Side-chain replacements in a nanobody designed against an ABM domain-containing protein

The target was an ABM domain-containing protein from Rhodospirillales.

Target sequence: MSSSVYEIVVYQVTNRESAITARRKAMEATKSYPGFRAYRPLNGLEPLNLMADLIEWDDYESAKAAGEKVKSDPAFAEIFAQISDFKLLAHFTSGKLLSSVDA

Starting nanobody, numbered sequentially rather than by an antibody scheme: EVQLLESGGGLVQPGGSLRLSCAASGRTGKFYLMAWFRQAPGKERELVSEIFLGIAKKYADSVKGRFTISRDNSKNTLYLQMNSLKPEDTAVYYCNAVAYKGDRRLDYWGQGTLVTVSS

Predicted complex (target, then binder):
Amino acid sequence: MSSSVYEIVVYQVTNRESAITARRKAMEATKSYPGFRAYRPLNGLEPLNLMADLIEWDDYESAKAAGEKVKSDPAFAEIFAQISDFKLLAHFTSGKLLSSVDA
Amino acid sequence: EVQLLESGGGLVQPGGSLRLSCAASGRTGKFYLMAWFRQAPGKERELVSEIFLGIAKKYADSVKGRFTISRDNSKNTLYLQMNSLKPEDTAVYYCNAVAYKGDRRLDYWGQGTLVTVSS
Repeated sequence: MSSSVYEIVVYQVTNRESAITARRKAMEATKSYPGFRAYRPLNGLEPLNLMADLIEWDDYESAKAAGEKVKSDPAFAEIFAQISDFKLLAHFTSGKLLSSVDA
Repeated sequence: EVQLLESGGGLVQPGGSLRLSCAASGRTGKFYLMAWFRQAPGKERELVSEIFLGIAKKYADSVKGRFTISRDNSKNTLYLQMNSLKPEDTAVYYCNAVAYKGDRRLDYWGQGTLVTVSS
């Protein structure tokens, strides 16, 4: 079994509170996508209108397929309407975790 | 009302370059997907390239490495840089933009711009 793939998405929005609500709807739809594992929404601290998503997929093929499906899924209409500037969409494999628990 | 206007087509020799532009006007929300399609005589319209959310680019295999899609969000303008042009690239090139209104997907199309690659 190959290791999971992480997707990182970074963008700015027009209205932070509306975008957080709209993102929840998109997150719920993503839950049913093949190969989905987890979705960590992140909210910017500076600037406050920055948002990011950390999404885990079974493999790169699942992540790529999800990226195509999203283009026609109306569950994303509201979050797409909120995006004022899209900064990054990229896929990664992970390295070994380093945490304070290991100390 | 949204209108898309293509420009930059013309006659060019094989190996040459052209840059297509598509200016969007009218009241609209954000276009989350914009694309270039082309249609050669007697053939079906085909996707050439698309840009998702302003940064995620996709290309047809036949144009990879030769064509570059880009978007200027401040001018609401989509571009296609076409290098190393071949006779097979001869077609009418159409701009496409996609938005949602509520749950409904709305596709907008330009009138097309002709690109002829010929010696």

All structures and binding outcomes were computed predictions, not measurements.

Trial 1 put phenylalanine in place of Leu53, a binder CDR2 residue that lay against target Phe80 and Phe86. Introducing it greatly increased predicted affinity, and the variant became the current lead. Phe53 kept these contacts and reached target Ile83, while binder Phe52 gained target Phe86 and Leu89. The larger, flat ring probably filled this hydrophobic patch better.

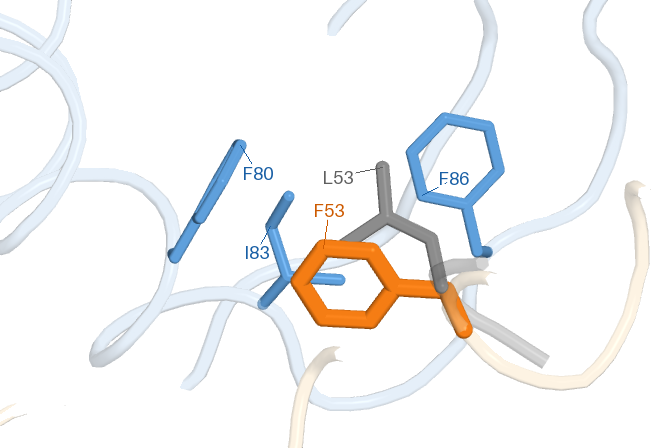
Phenylalanine (orange) in place of binder Leu53 (gray), with target Phe80, Ile83 and Phe86 (blue). Each close-up shows one of several predicted models, with close polar atoms joined by dashes; the text counts only contacts that most of the models share.

Trial 2 put leucine in place of Tyr100 in CDR3, which touched target Pro74 and Ala77 and hydrogen-bonded to the Asp73 backbone. The replacement was a predicted setback. Leu100 met target Ala77 and Phe80 but lost Pro74 and the hydrogen bond, suggesting that it was too small to span this surface.

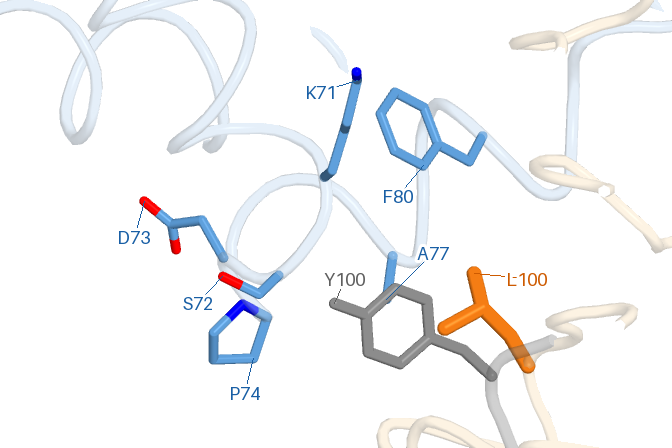
Leucine in place of binder Tyr100, with target Asp73, Pro74, Ala77 and Phe80.

Trial 3 put threonine in place of Ala56, a CDR2 residue with no consistent target contact. Modelled binding was about as strong as in the current lead, and the replacement was not kept. Thr56 only grazed target Leu89, apparently too lightly to matter.

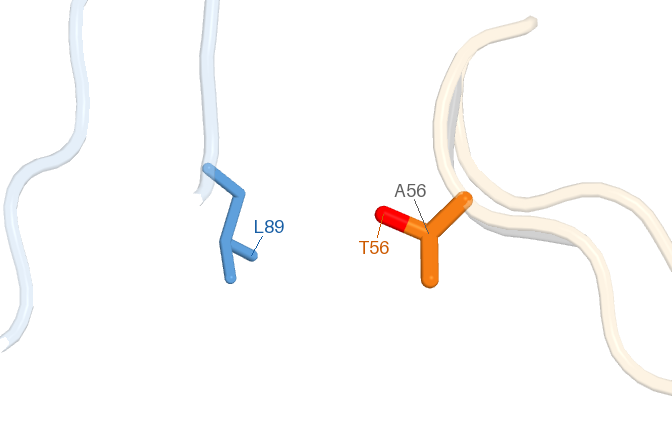
Threonine in place of binder Ala56, with target Leu89.

Trial 4 put tyrosine in place of Glu50 in CDR2, which formed a salt bridge with target Lys71 near the likewise negative Glu68. The variant was predicted to bind far less strongly. Tyr50 touched both residues and hydrogen-bonded to Glu68, but the salt bridge was gone, as was the packing of binder Tyr32 against Lys71. The charge pair was probably worth more than the new contacts.

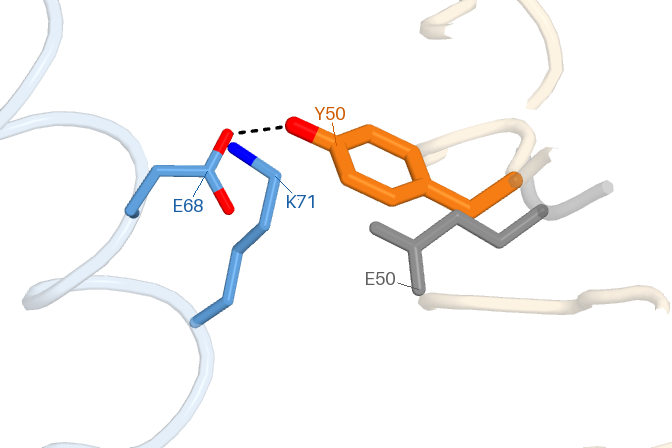
Tyrosine in place of binder Glu50, with target Glu68 and Lys71.

Trial 5 put histidine in place of Tyr32 in CDR1, which rested against target Lys71 and Phe80 and hydrogen-bonded to the Lys71 backbone. Introducing it decreased predicted affinity. His32 kept these interactions, and binder Lys30 and Tyr100 gained others, so the contacts did not explain the loss.

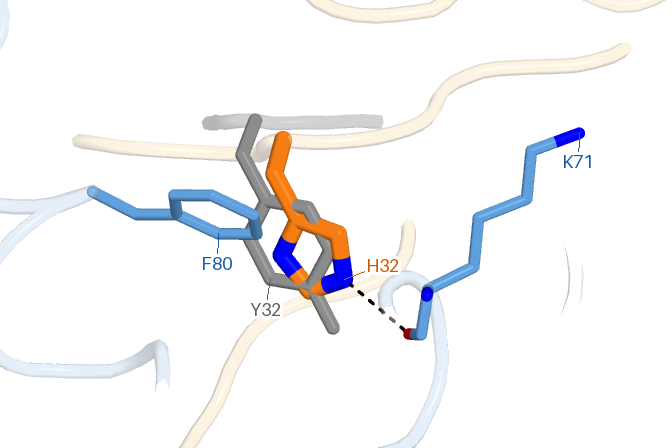
Histidine in place of binder Tyr32, with target Lys71 and Phe80.

Trial 6 put glutamate in place of Lys30 in CDR1, which hydrogen-bonded to the backbone of target Ala81. The replacement was predicted to be a wash and was set aside. Glu30 made no lasting target contact, suggesting that the hydrogen bond had contributed little.

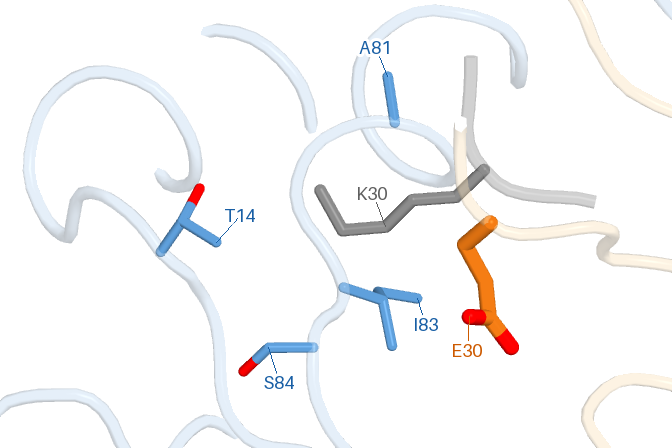
Glutamate in place of binder Lys30, with target Thr14, Ala81, Ile83 and Ser84.

Trial 7 put isoleucine in place of binder Phe53, which touched target Phe80, Ile83 and Phe86. Modelled binding was much weaker than in the current lead. Ile53 traded target Ile83 for Leu89, and binder Phe52 lost target Phe86. Like the original leucine, this smaller aliphatic side chain seemed to fit the patch less well than a ring.

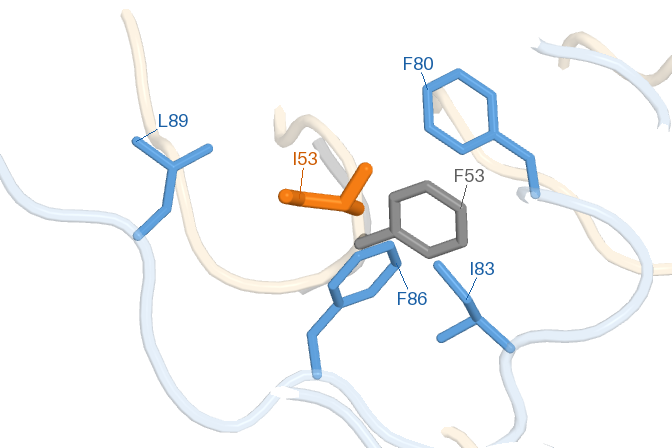
Isoleucine in place of binder Phe53, with target Phe80, Ile83, Phe86 and Leu89.

Trial 8 combined lysine in place of binder Tyr32, which engaged target Lys71 and Phe80, with tyrosine in place of Arg105 in CDR3, which brushed target Lys71 and Ser72. The variant was expected to bind far less strongly. Lys32 hydrogen-bonded instead to the backbones of target Phe80 and Ile83, Tyr105 met target Ser72, and binder Phe52 lost target Phe86 and Leu89. Reduced aromatic packing was a plausible cause, although neither replacement was tested alone.

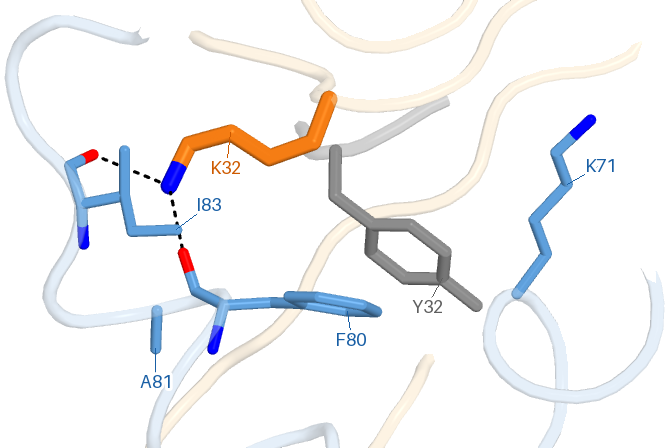
Lysine in place of binder Tyr32, with target Lys71, Phe80, Ala81 and Ile83.

Trial 9 put tryptophan in place of binder Tyr100, which contacted target Pro74, Ala77 and the Asp73 backbone. Introducing it increased predicted affinity, and the variant became the current lead. Trp100 lay across target Ser72, Asp73, Pro74, Ala77 and Phe80. The broad indole ring probably buried enough of this largely helical surface to outweigh the lost hydrogen bond.

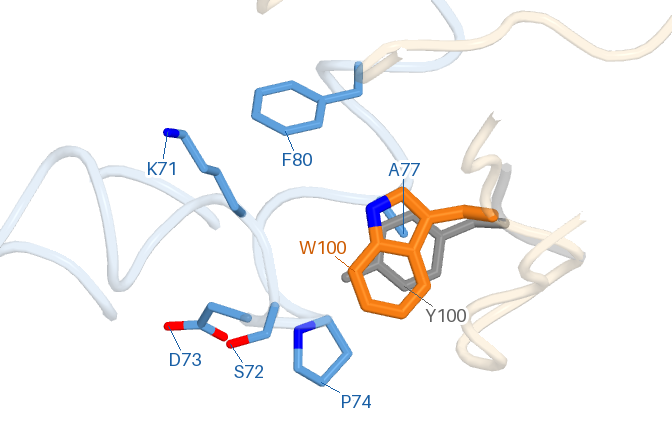
Tryptophan in place of binder Tyr100, with target Ser72, Asp73, Pro74, Ala77 and Phe80.

Trial 10 combined isoleucine in place of binder Phe53, which touched target Phe80, Ile83 and Phe86, with methionine in place of binder Trp100, which reached from target Ser72 to Phe80. The pair was a large predicted setback. On the target, Ile53 retained only Phe86 and Met100 only Ala77. Removing both rings probably thinned the hydrophobic interface, though the cost of methionine itself could not be separated out.

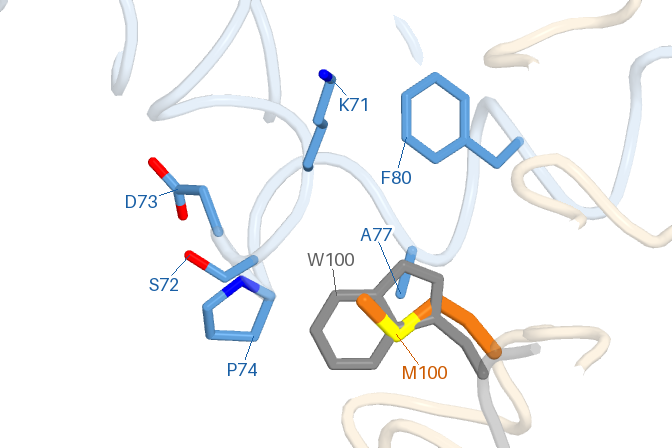
Methionine in place of binder Trp100, with target Ser72, Asp73, Pro74, Ala77 and Phe80.

Trial 11 combined aspartate in place of binder Glu50, which paired with target Lys71 near Glu68, with threonine in place of binder Ala56, which now grazed target Leu89. Modelled binding was stronger than in the current lead, and both replacements were carried forward. Asp50 kept the salt bridge and remained near Glu68, while Thr56 skimmed target Phe86 and Leu89. Because threonine alone had been neutral in an earlier design, the shorter acid may have been responsible, but it was never tested alone and the contacts offered no clear explanation.

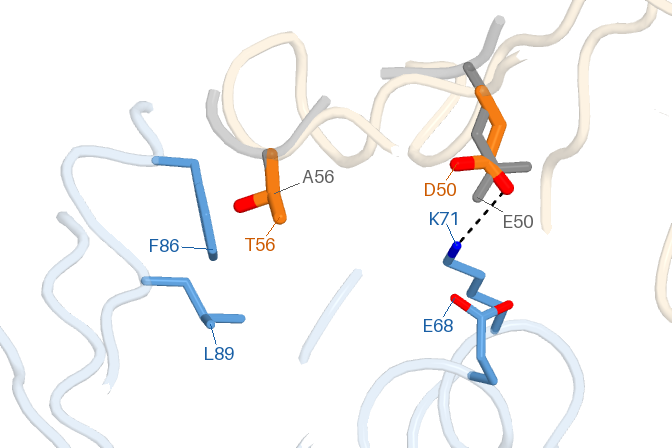
Aspartate and threonine in place of binder Glu50 and Ala56, with target Glu68, Lys71, Phe86 and Leu89.

Trial 12 put tyrosine in place of Phe52 in CDR2, which sat against target Phe80, Phe86 and Leu89. The variant was predicted to bind less strongly. Tyr52 kept these contacts and added target Lys71, so lost contacts were not the explanation. Its hydroxyl may have been costly to bury in nonpolar surroundings.

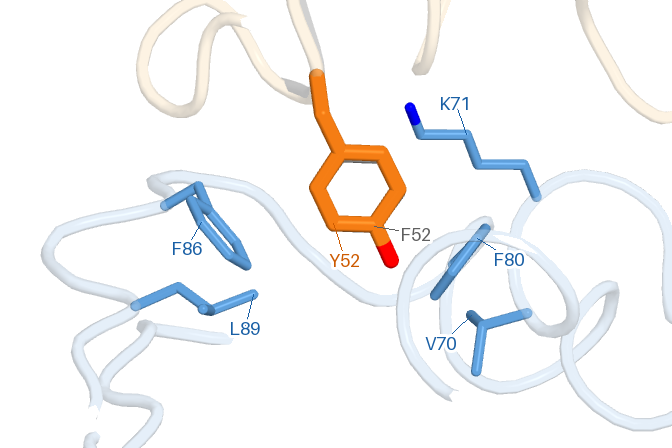
Tyrosine in place of binder Phe52, with target Lys71, Phe80, Phe86 and Leu89.

Trial 13 combined tyrosine in place of Ile55 in CDR2, which touched target Phe86, with leucine in place of binder Trp100, which covered the surface around target Pro74. Introducing them decreased predicted affinity. Tyr55 added target Leu88 and Leu89, but Leu100 kept only target Ala77 and Phe80. Given trial 2, leucine probably contributed to the loss, while the effect of Tyr55 remained unresolved.

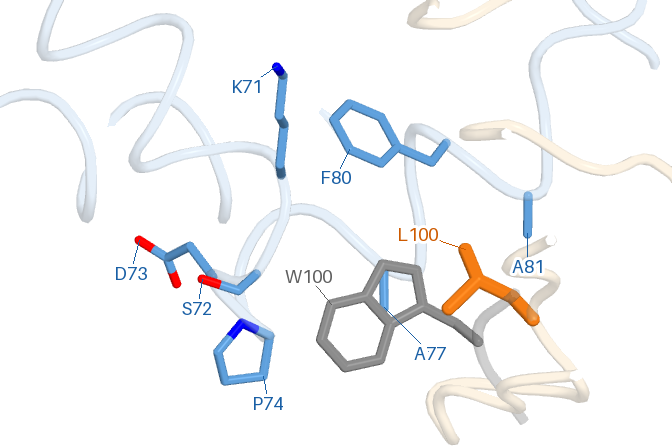
Leucine in place of binder Trp100, with target Ser72, Asp73, Pro74, Ala77 and Phe80.

Trial 14 combined aspartate in place of binder Tyr32, which engaged target Lys71 and Phe80, with tyrosine in place of binder Trp100, which reached from target Ser72 to Phe80. The pair was a major computed setback. Asp32 hardly reached Phe80, Tyr100 lacked the contacts with target Ser72, Asp73 and Pro74, and binder Asp103 came near target Glu78. Lost packing and charge repulsion may both have contributed.

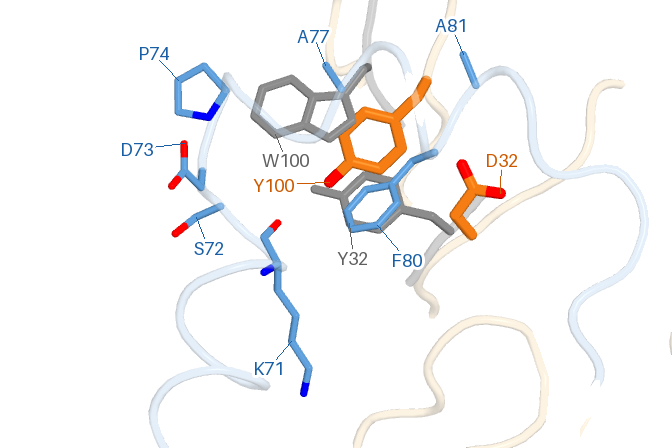
Aspartate and tyrosine in place of binder Tyr32 and Trp100, with target Lys71, Pro74, Ala77, Phe80 and Ala81.

Trial 15 put arginine in place of Gly102 in CDR3, which made only glancing contact with target Ala77. Modelled binding was about as strong as in the current lead, and glycine was retained. Arg102 engaged Ala77 just as faintly, suggesting that it lay at the edge of the interface.

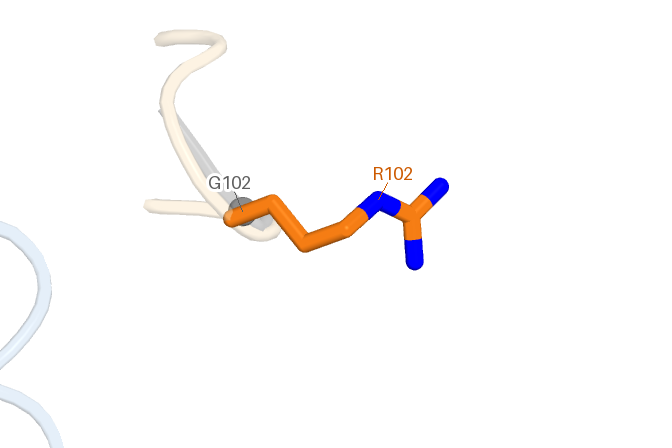
Arginine in place of binder Gly102, with no target residue near enough to be drawn.

Trial 16 combined isoleucine in place of Leu33 in CDR1, which touched target Lys71, with valine in place of binder Thr56, which skimmed target Phe86 and Leu89. The variant was expected to bind less strongly. Ile33 still met Lys71, Val56 had no stable contact, and binder Lys58 lost its salt bridge and packing with target Glu68. That loss may have explained the outcome, but could not be assigned to either replacement.

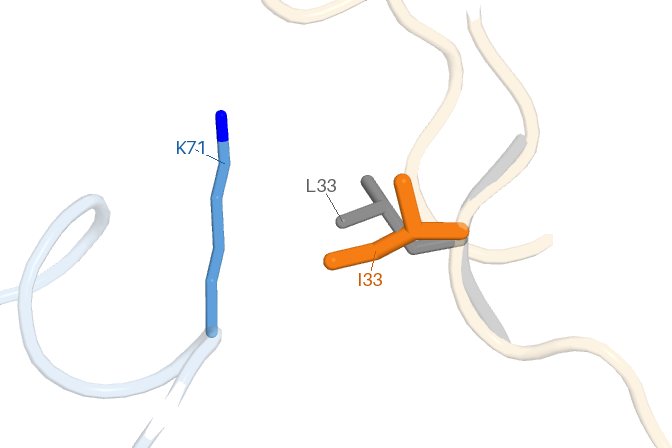
Isoleucine in place of binder Leu33, with target Lys71.

The best design overall came from trial 11. It carried Asp50, Phe53, Thr56 and Trp100, had a confidently modelled interface, and was predicted to bind far more strongly than the starting nanobody.

Final sequence: EVQLLESGGGLVQPGGSLRLSCAASGRTGKFYLMAWFRQAPGKERELVSDIFFGITKKYADSVKGRFTISRDNSKNTLYLQMNSLKPEDTAVYYCNAVAWKGDRRLDYWGQGTLVTVSS

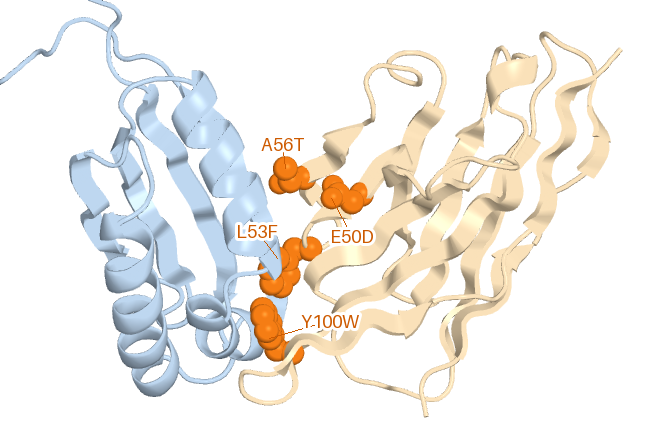
The final complex, with the target in pale blue, the binder in pale orange and the side chains that differ from the start as orange spheres.

The predictions favored aromatic coverage of the target's nonpolar surface. Phenylalanines at binder positions 52 and 53 suited the patch formed by target Phe80, Ile83, Phe86 and Leu89, tryptophan at 100 suited the surface around target Pro74 and Ala77, and tyrosine at 32 bridged target Lys71 and Phe80. They also favored complementary charges, with an acid at binder position 50 facing target Lys71 (best as aspartate, alongside binder Thr56) and binder Lys58 facing target Glu68. Single replacements at binder positions 30, 56 and 102 mattered little. The predictions disfavored aliphatic side chains at 53 or 100, tyrosine at 50 or 52, and histidine at 32, as well as the paired replacements that put a charge at 32.